# Shaping a minibinder against the toxin MazF

The target was MazF, the toxin component of a toxin-antitoxin addiction module from Secundilactobacillus.

Target sequence: MQTNDVVSQYVYFTQQSGGKTRPLLVVATNSDKYLVYKITSKYENKPEAIKDRYFPIEDWEAAGLNKPSYVDTYSGTMWLPTARMNKKIGHLTDNDILRFQQFLNQI

Starting binder sequence: EKLTAVEKLLKLIKEGASNEEFAEIYEEIKSNLGSYSASSKSVEEFIKKNKKEIDKYFDDEEEQRIFALIGLELLKKKNQ

Computed backbone of the complex, before any changes:
Amino acid sequence: MQTNDVVSQYVYFTQQSGGKTRPLLVVATNSDKYLVYKITSKYENKPEAIKDRYFPIEDWEAAGLNKPSYVDTYSGTMWLPTARMNKKIGHLTDNDILRFQQFLNQI
Amino acid sequence: EKLTAVEKLLKLIKEGASNEEFAEIYEEIKSNLGSYSASSKSVEEFIKKNKKEIDKYFDDEEEQRIFALIGLELLKKKNQ
């Protein structure tokens, strides 16, 4: 796992059996943990304060995502253990890496 | 009139706070989520009863709890 990788994480439900996968963006790594942002497609119905901190991934298909998606910087980063159930599904394009750096400099 | 409970929550959040008020409440609840969740059984029941609809707007259970708790805080402020 490297910076700017798009990964899929399986997350168990807390109050029922099963779980679901969710996409994450890797922004830093160390020997035992990854620092990630959540990626979401659920933009339309969020408050404007949150929408202002959602980065639109322009080349989402090339990045390994299956629908228009956003990096959620409003929720902040989280650390994820390397032993967690994670699968690399893609990598941000150079275009979106630059756009994301510019987005982060403005907030 | 025809709004579901989840749609009422979304309307309350979008219309019931300025961006600055929302950000303040959000940070307070997120920083203290364990304490807020432990003290509000009604939020867990709301999420459970409305799971199918709530999943359309939110990706994970943490986000669902945060937004439901924001709704409660906004209602408390209106009722003072």

All structures and binding effects described here came from computation, not from measurement.

## The first and second helices

The first variant combined the binder mutations K14D and N19K, and was predicted to enhance affinity. In the first helix, K14 had rested against target N45, whereas D14 hydrogen-bonded to the backbone of target E48. In the second helix, K19 kept the contact with target A49 and added a salt bridge to target D52, which neutral asparagine could not provide. Binder L10 also settled against target P47, and binder F22 against target A49. The new polar contacts plausibly helped, but neither mutation was tested alone. Both were carried forward.

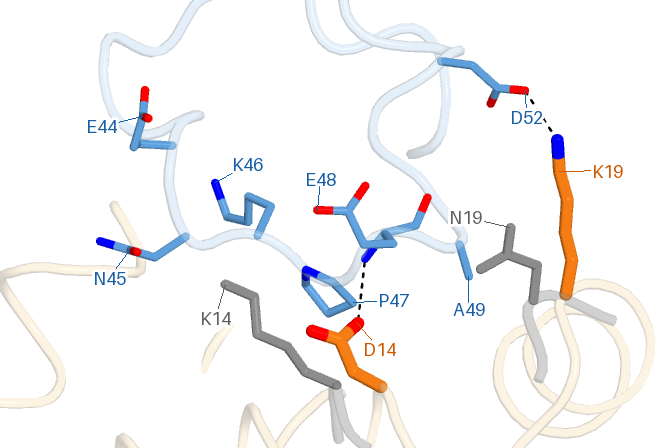
K14D and N19K beside target N45, E48, A49 and D52, with old side chains in gray, new ones in orange and target residues in blue. Here and below, any dashes link polar atoms that lie close in one sampled model; the discussion ignores those that don't recur across predictions.

There was reason to expect that Y26V made binding much weaker. Binder Y26, in the second helix, had lain against target Y74, and the variant could not be placed confidently on the target. A short, branched valine probably could not replace the reach and broad surface of the aromatic ring.

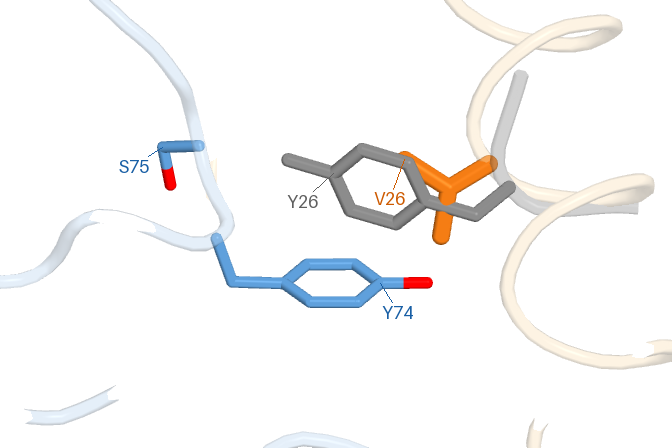
Y26V, overlaid on the earlier pose, with target Y74 and S75.

## The second and third helices

Relative to the best design so far, K30L with E63L made the predicted interaction far weaker. Binder K30, in the second helix, had hydrogen-bonded to the backbone of target S75, and binder E63, in the third, had formed a salt bridge with target K46. No reliable model of the complex emerged. A leucine side chain can make neither interaction, though the cost of each mutation could not be separated.

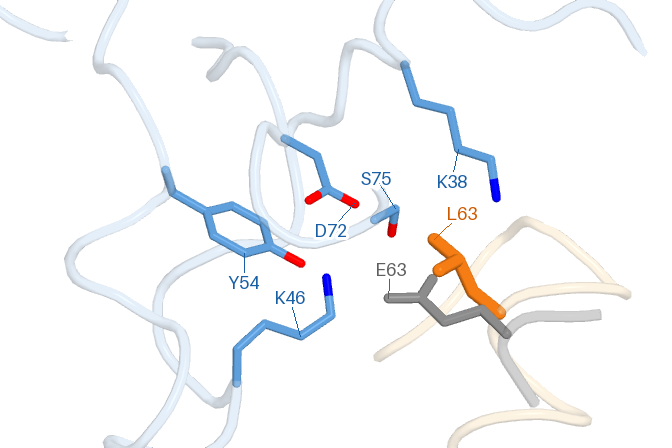
E63L, overlaid on the earlier pose, with target K46, D72 and S75.

A23L was classed as strongly affinity-reducing in the prediction. Binder A23, in the second helix, had only grazed target Y74. Leucine packed against that ring, and binder R65 gained a hydrogen bond to target T14. These added contacts did not explain the loss, although the larger side chain may have crowded its neighbors.

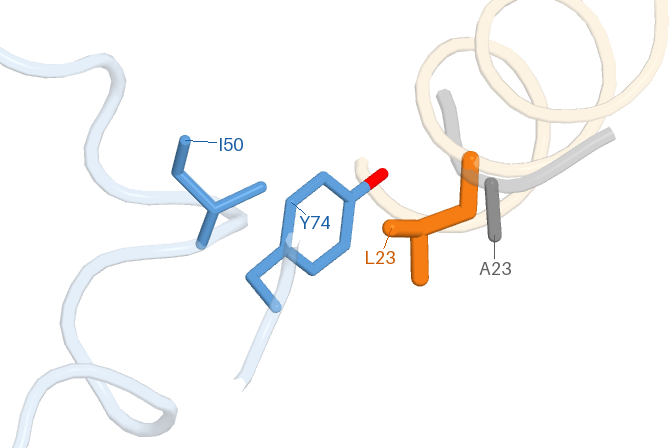
A23L beside target I50 and Y74.

R65N was expected to make binding much weaker. Binder R65, in the third helix, had brushed target T14 and Q15, while asparagine made no lasting contact. Binder D59 also moved its backbone hydrogen bond from target K20 to target R22 and formed a salt bridge there. Arginine's length or charge may have mattered more than its light contacts suggested.

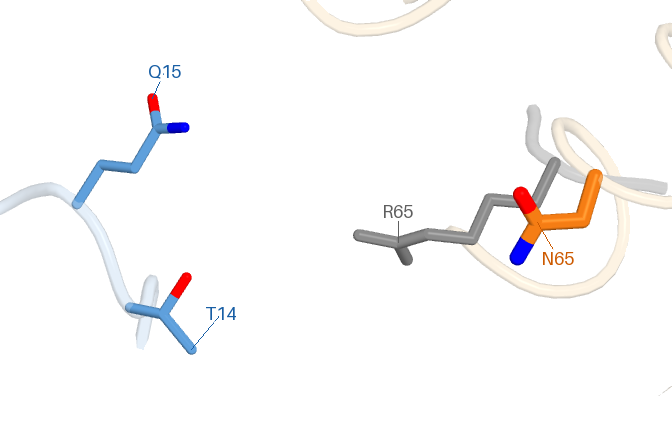
R65N beside target T14 and Q15.

Compared with the best design so far, E63R made the computed interaction far weaker. Binder E63 had paired with target K46 while lying near the like charge of target D72. Reversing the charge might have suited D72, but it left the binder's placement uncertain. The likely lesson was that attraction to the lysine outweighed repulsion from the aspartate, although arginine's bulk could also have interfered.

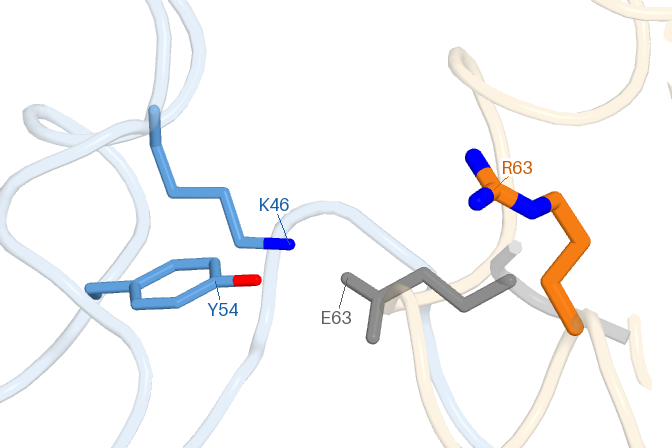
E63R beside target K46 and Y54.

## The nonpolar patch around target P47 and I50

The prediction marked I13L as affinity-reducing. Both side chains, in the first helix, touched target P47, but the binder shifted. Its Y26 gained contacts with target R53 and the Y74 backbone, and its F58 reached target I50. Meanwhile, binder K19, F22 and D59 lost their contacts with target A49, Y74 and K20, respectively. Moving a single branch point apparently altered the fit across the interface.

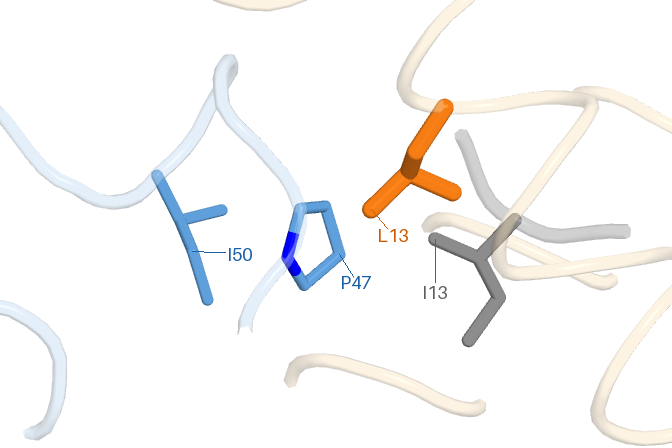
I13L beside target P47 and I50.

There were grounds to expect much weaker binding from F22W. Binder F22, in the second helix, had nestled among target A49, I50 and Y74, and with tryptophan no dependable arrangement was found. Since both residues are aromatic, the site probably selected for size and shape, with too little room for a double ring.

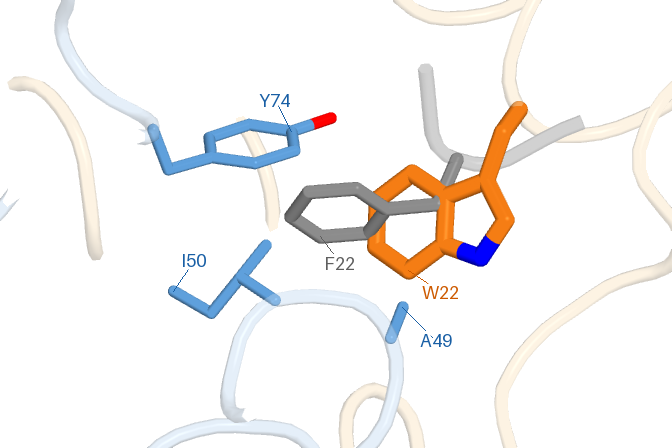
F22W, overlaid on the earlier pose, with target A49, I50 and Y74.

## The binder's loop and the surrounding helices

Against the best design so far, D59V made the predicted interaction far weaker. Binder D59, in the loop between the second and third helices, had lain against target K42 and formed a salt bridge with it. It had also hydrogen-bonded to target T40 and, through its backbone, to target K20. The variant had no well-defined position on the target, plausibly because valine offered this polar site neither charge nor side-chain hydrogen bonds.

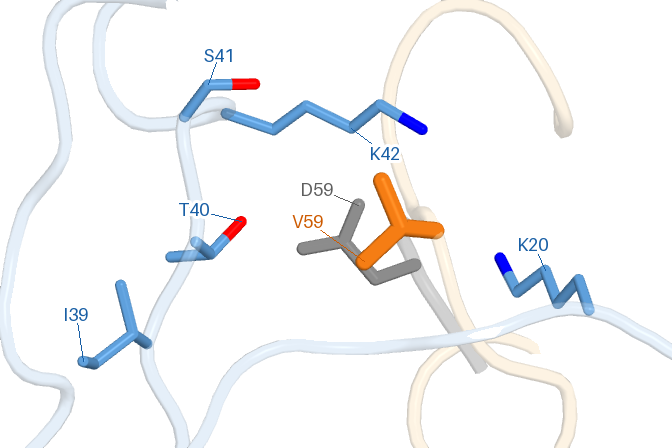
D59V, overlaid on the earlier pose, with target K20, T40 and K42.

K30N with E62Y was computed to be strongly affinity-reducing. Binder K30 had reached the backbone of target S75, while binder E62, in the third helix, had no steady partner on the target. The complex could not be modelled with confidence. Asparagine may have been too short, or tyrosine may have brought unwelcome bulk in place of a useful charge.

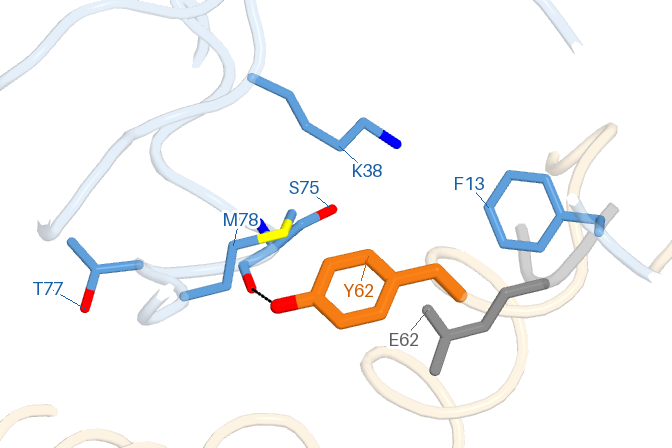
E62Y with target F13, K38, S75, T77 and M78.

There was reason to expect that D14F with F67A made binding much weaker. Binder D14 had hydrogen-bonded to the backbone of target E48, and binder F67, in the third helix, had covered target P47 and I50. No convincing bound structure remained. Losing the polar group, shrinking the hydrophobic side chain, or both could have been responsible.

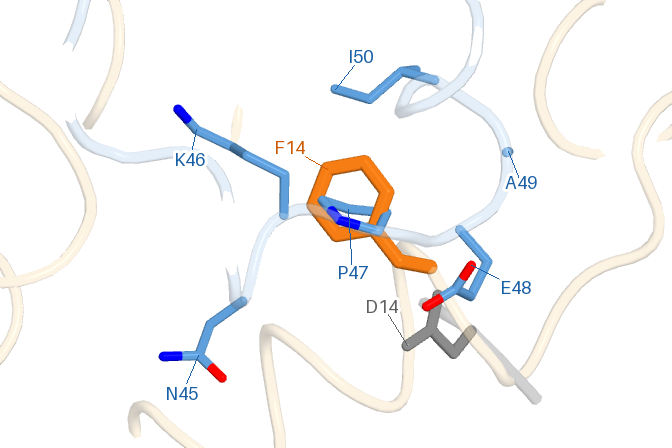
D14F, overlaid on the earlier pose, with target P47, E48 and I50.

Relative to the best design so far, R65Y made the modelled interaction far weaker. Binder R65 had only skimmed target T14 and Q15, yet tyrosine left the binding geometry unresolved. The contacts did not account for so large an effect. With both a small and a large neutral replacement faring badly, a role for arginine's charge or flexible reach seemed plausible.

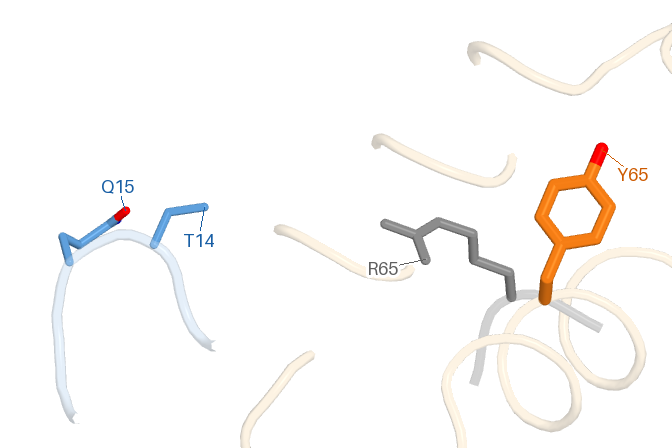
R65Y beside target T14 and Q15.

K56L with E63P was predicted to reduce affinity sharply. Binder K56, late in the second helix, had made only glancing contact with target K42, and binder E63 had paired with target K46. The variant could not be positioned reliably. Proline removed the negative charge and may have distorted the third helix, but a cost from K56L could not be excluded.

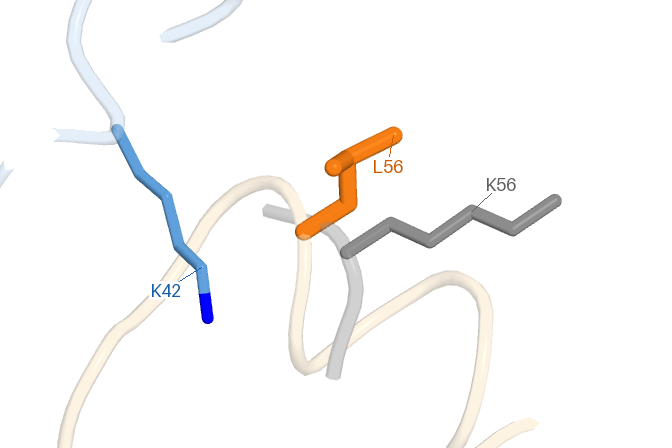
K56L, overlaid on the earlier pose, with target K42.

D59N was expected to weaken binding greatly. Asparagine resembles aspartate in size and can still form hydrogen bonds, but it could not preserve the binder loop's salt bridge to target K42. As with valine, no trustworthy complex resulted. This closer substitution pointed to the negative charge itself as the important feature.

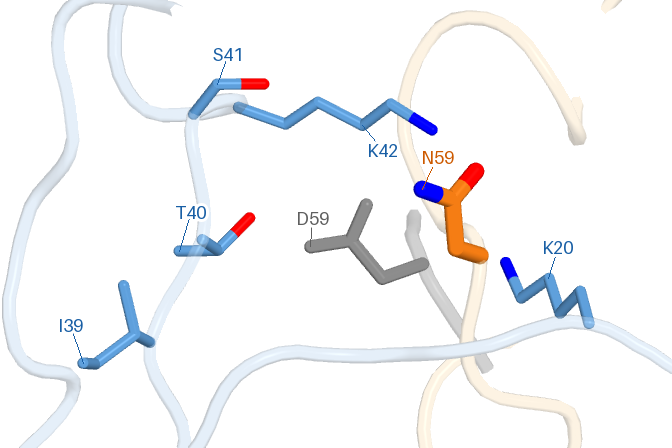
D59N, overlaid on the earlier pose, with target K20, T40 and K42.

Compared with the best design so far, D14Y with D59Q made the predicted interaction far weaker. The binder gave up the aspartates that had engaged the backbone of target E48 and the charge of target K42, and its placement became doubtful. The earlier changes at position 59 suggested that D59Q could have sufficed, leaving the effect of D14Y unknown.

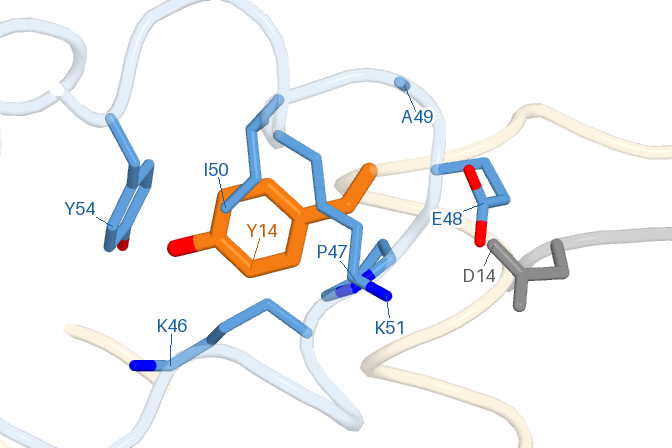
D14Y, overlaid on the earlier pose, with target P47, E48 and A49.

The prediction classed Y57E with F58D as strongly affinity-reducing. Where the binder's second helix entered the loop, Y57 had leaned on target N45 and F58 on target K46. The variant had no clear binding mode. Although acidic residues might seem suited to the nearby target lysines, the result suggested that charge could not replace the packing of one or both rings.

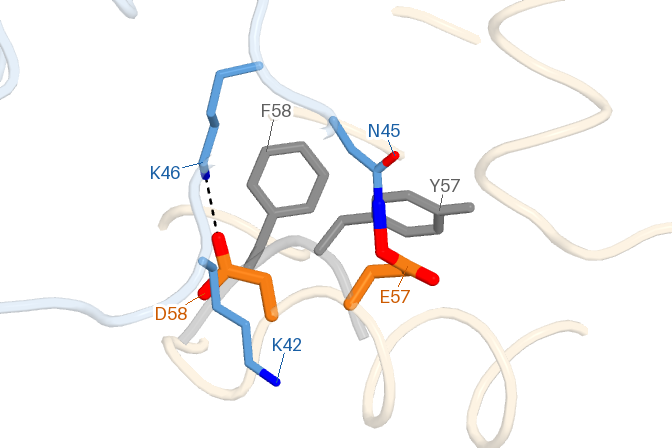
Y57E and F58D beside target K42, N45 and K46.

There was reason to expect that F67M made binding stronger. Binder F67 had touched target P47 and I50, while methionine kept only P47. Binder F58 also gained contact with that proline, and binder L10 lost it. The flexible, still hydrophobic methionine may have let its neighbors fit better around the proline, though the contacts alone did not settle the cause. F67M was carried forward alongside K14D and N19K.

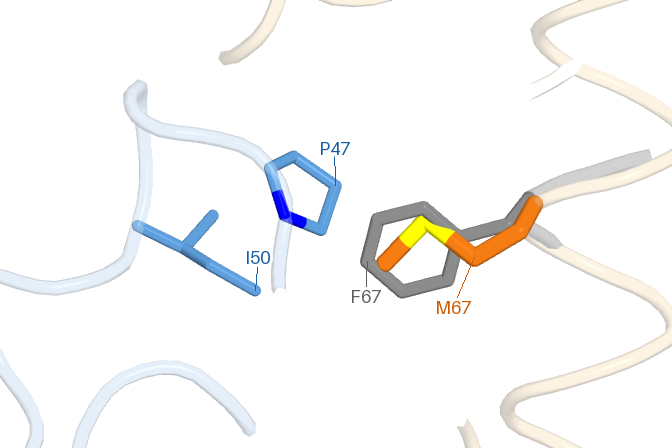
F67M beside target P47 and I50.

Relative to the best design so far, which now included M67, K56F made the computed interaction far weaker. Binder K56 had scarcely met target K42, yet the variant could not be seated confidently. That light contact did not explain the loss. A polar residue may have suited this site better, a reading also consistent with the variant containing K56L.

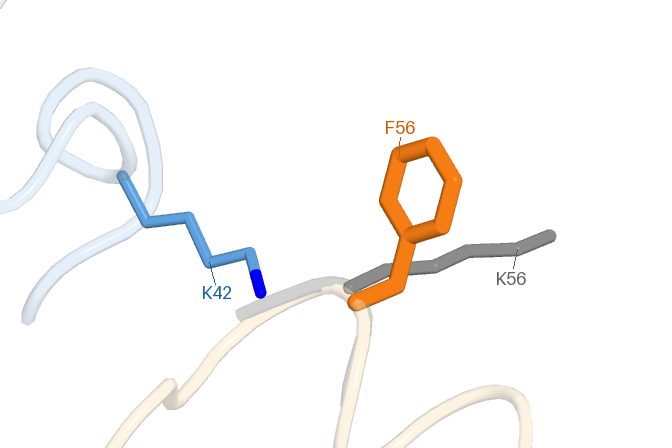
K56F, overlaid on the earlier pose, with target K42.

## The second helix beside target Y74

A23S was predicted to be roughly affinity-neutral. Serine turned the binder's faint contact with target Y74 into a hydrogen bond, while binder D14 came near the like charge of target E48. These effects may have offset each other. Taken with A23L, the result suggested that small size mattered more here than an added contact. A23 was retained.

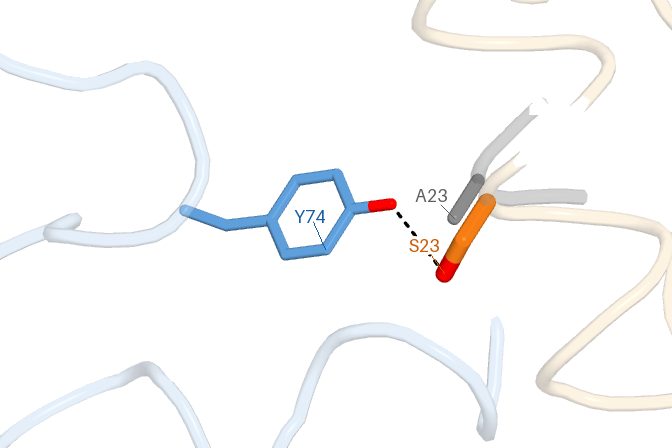
A23S beside target Y74.

## The interface as a whole

The best design overall carried K14D, N19K and F67M. It was predicted to bind far better than the starting design, and its interface was modelled with confidence.

Final binder sequence: EKLTAVEKLLKLIDEGASKEEFAEIYEEIKSNLGSYSASSKSVEEFIKKNKKEIDKYFDDEEEQRIMALIGLELLKKKNQ

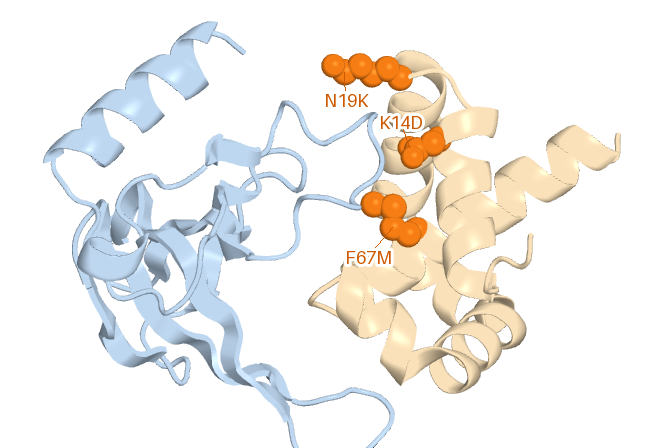
The whole final complex, with the target in pale blue, the binder in pale orange and the side chains changed by K14D, N19K and F67M as orange spheres.

The predictions favored closely fitted hydrophobic side chains over target P47, A49, I50 and Y74. Binder I13, F58 and M67 gathered around the proline, F22 spanned the other residues, and Y26 lay against target Y74. Shape appeared to matter more than bulk: isoleucine was preferred to leucine at binder position 13, phenylalanine to tryptophan at 22, tyrosine to valine at 26, and methionine to phenylalanine at 67. Position 23 was best kept small.

They also favored acidic residues facing the target's basic side chains, with binder D59 at target K42, binder E63 at target K46, and the untested binder D60 at target R22 and K38. Binder D14 and K19, favored as a pair, engaged the target's E48 backbone and D52. Further support came from binder K30 at target S75, binder D55 at target K42, binder Y57 at target N45, and binder E61 and R65 at target T14.

The predictions argued against neutralizing binder D59, reversing the charge of E63, or trading Y57 and F58 together for acids. They also discouraged the replacements tried at binder K56 and R65, where a light contact did not mean that the position was free to change.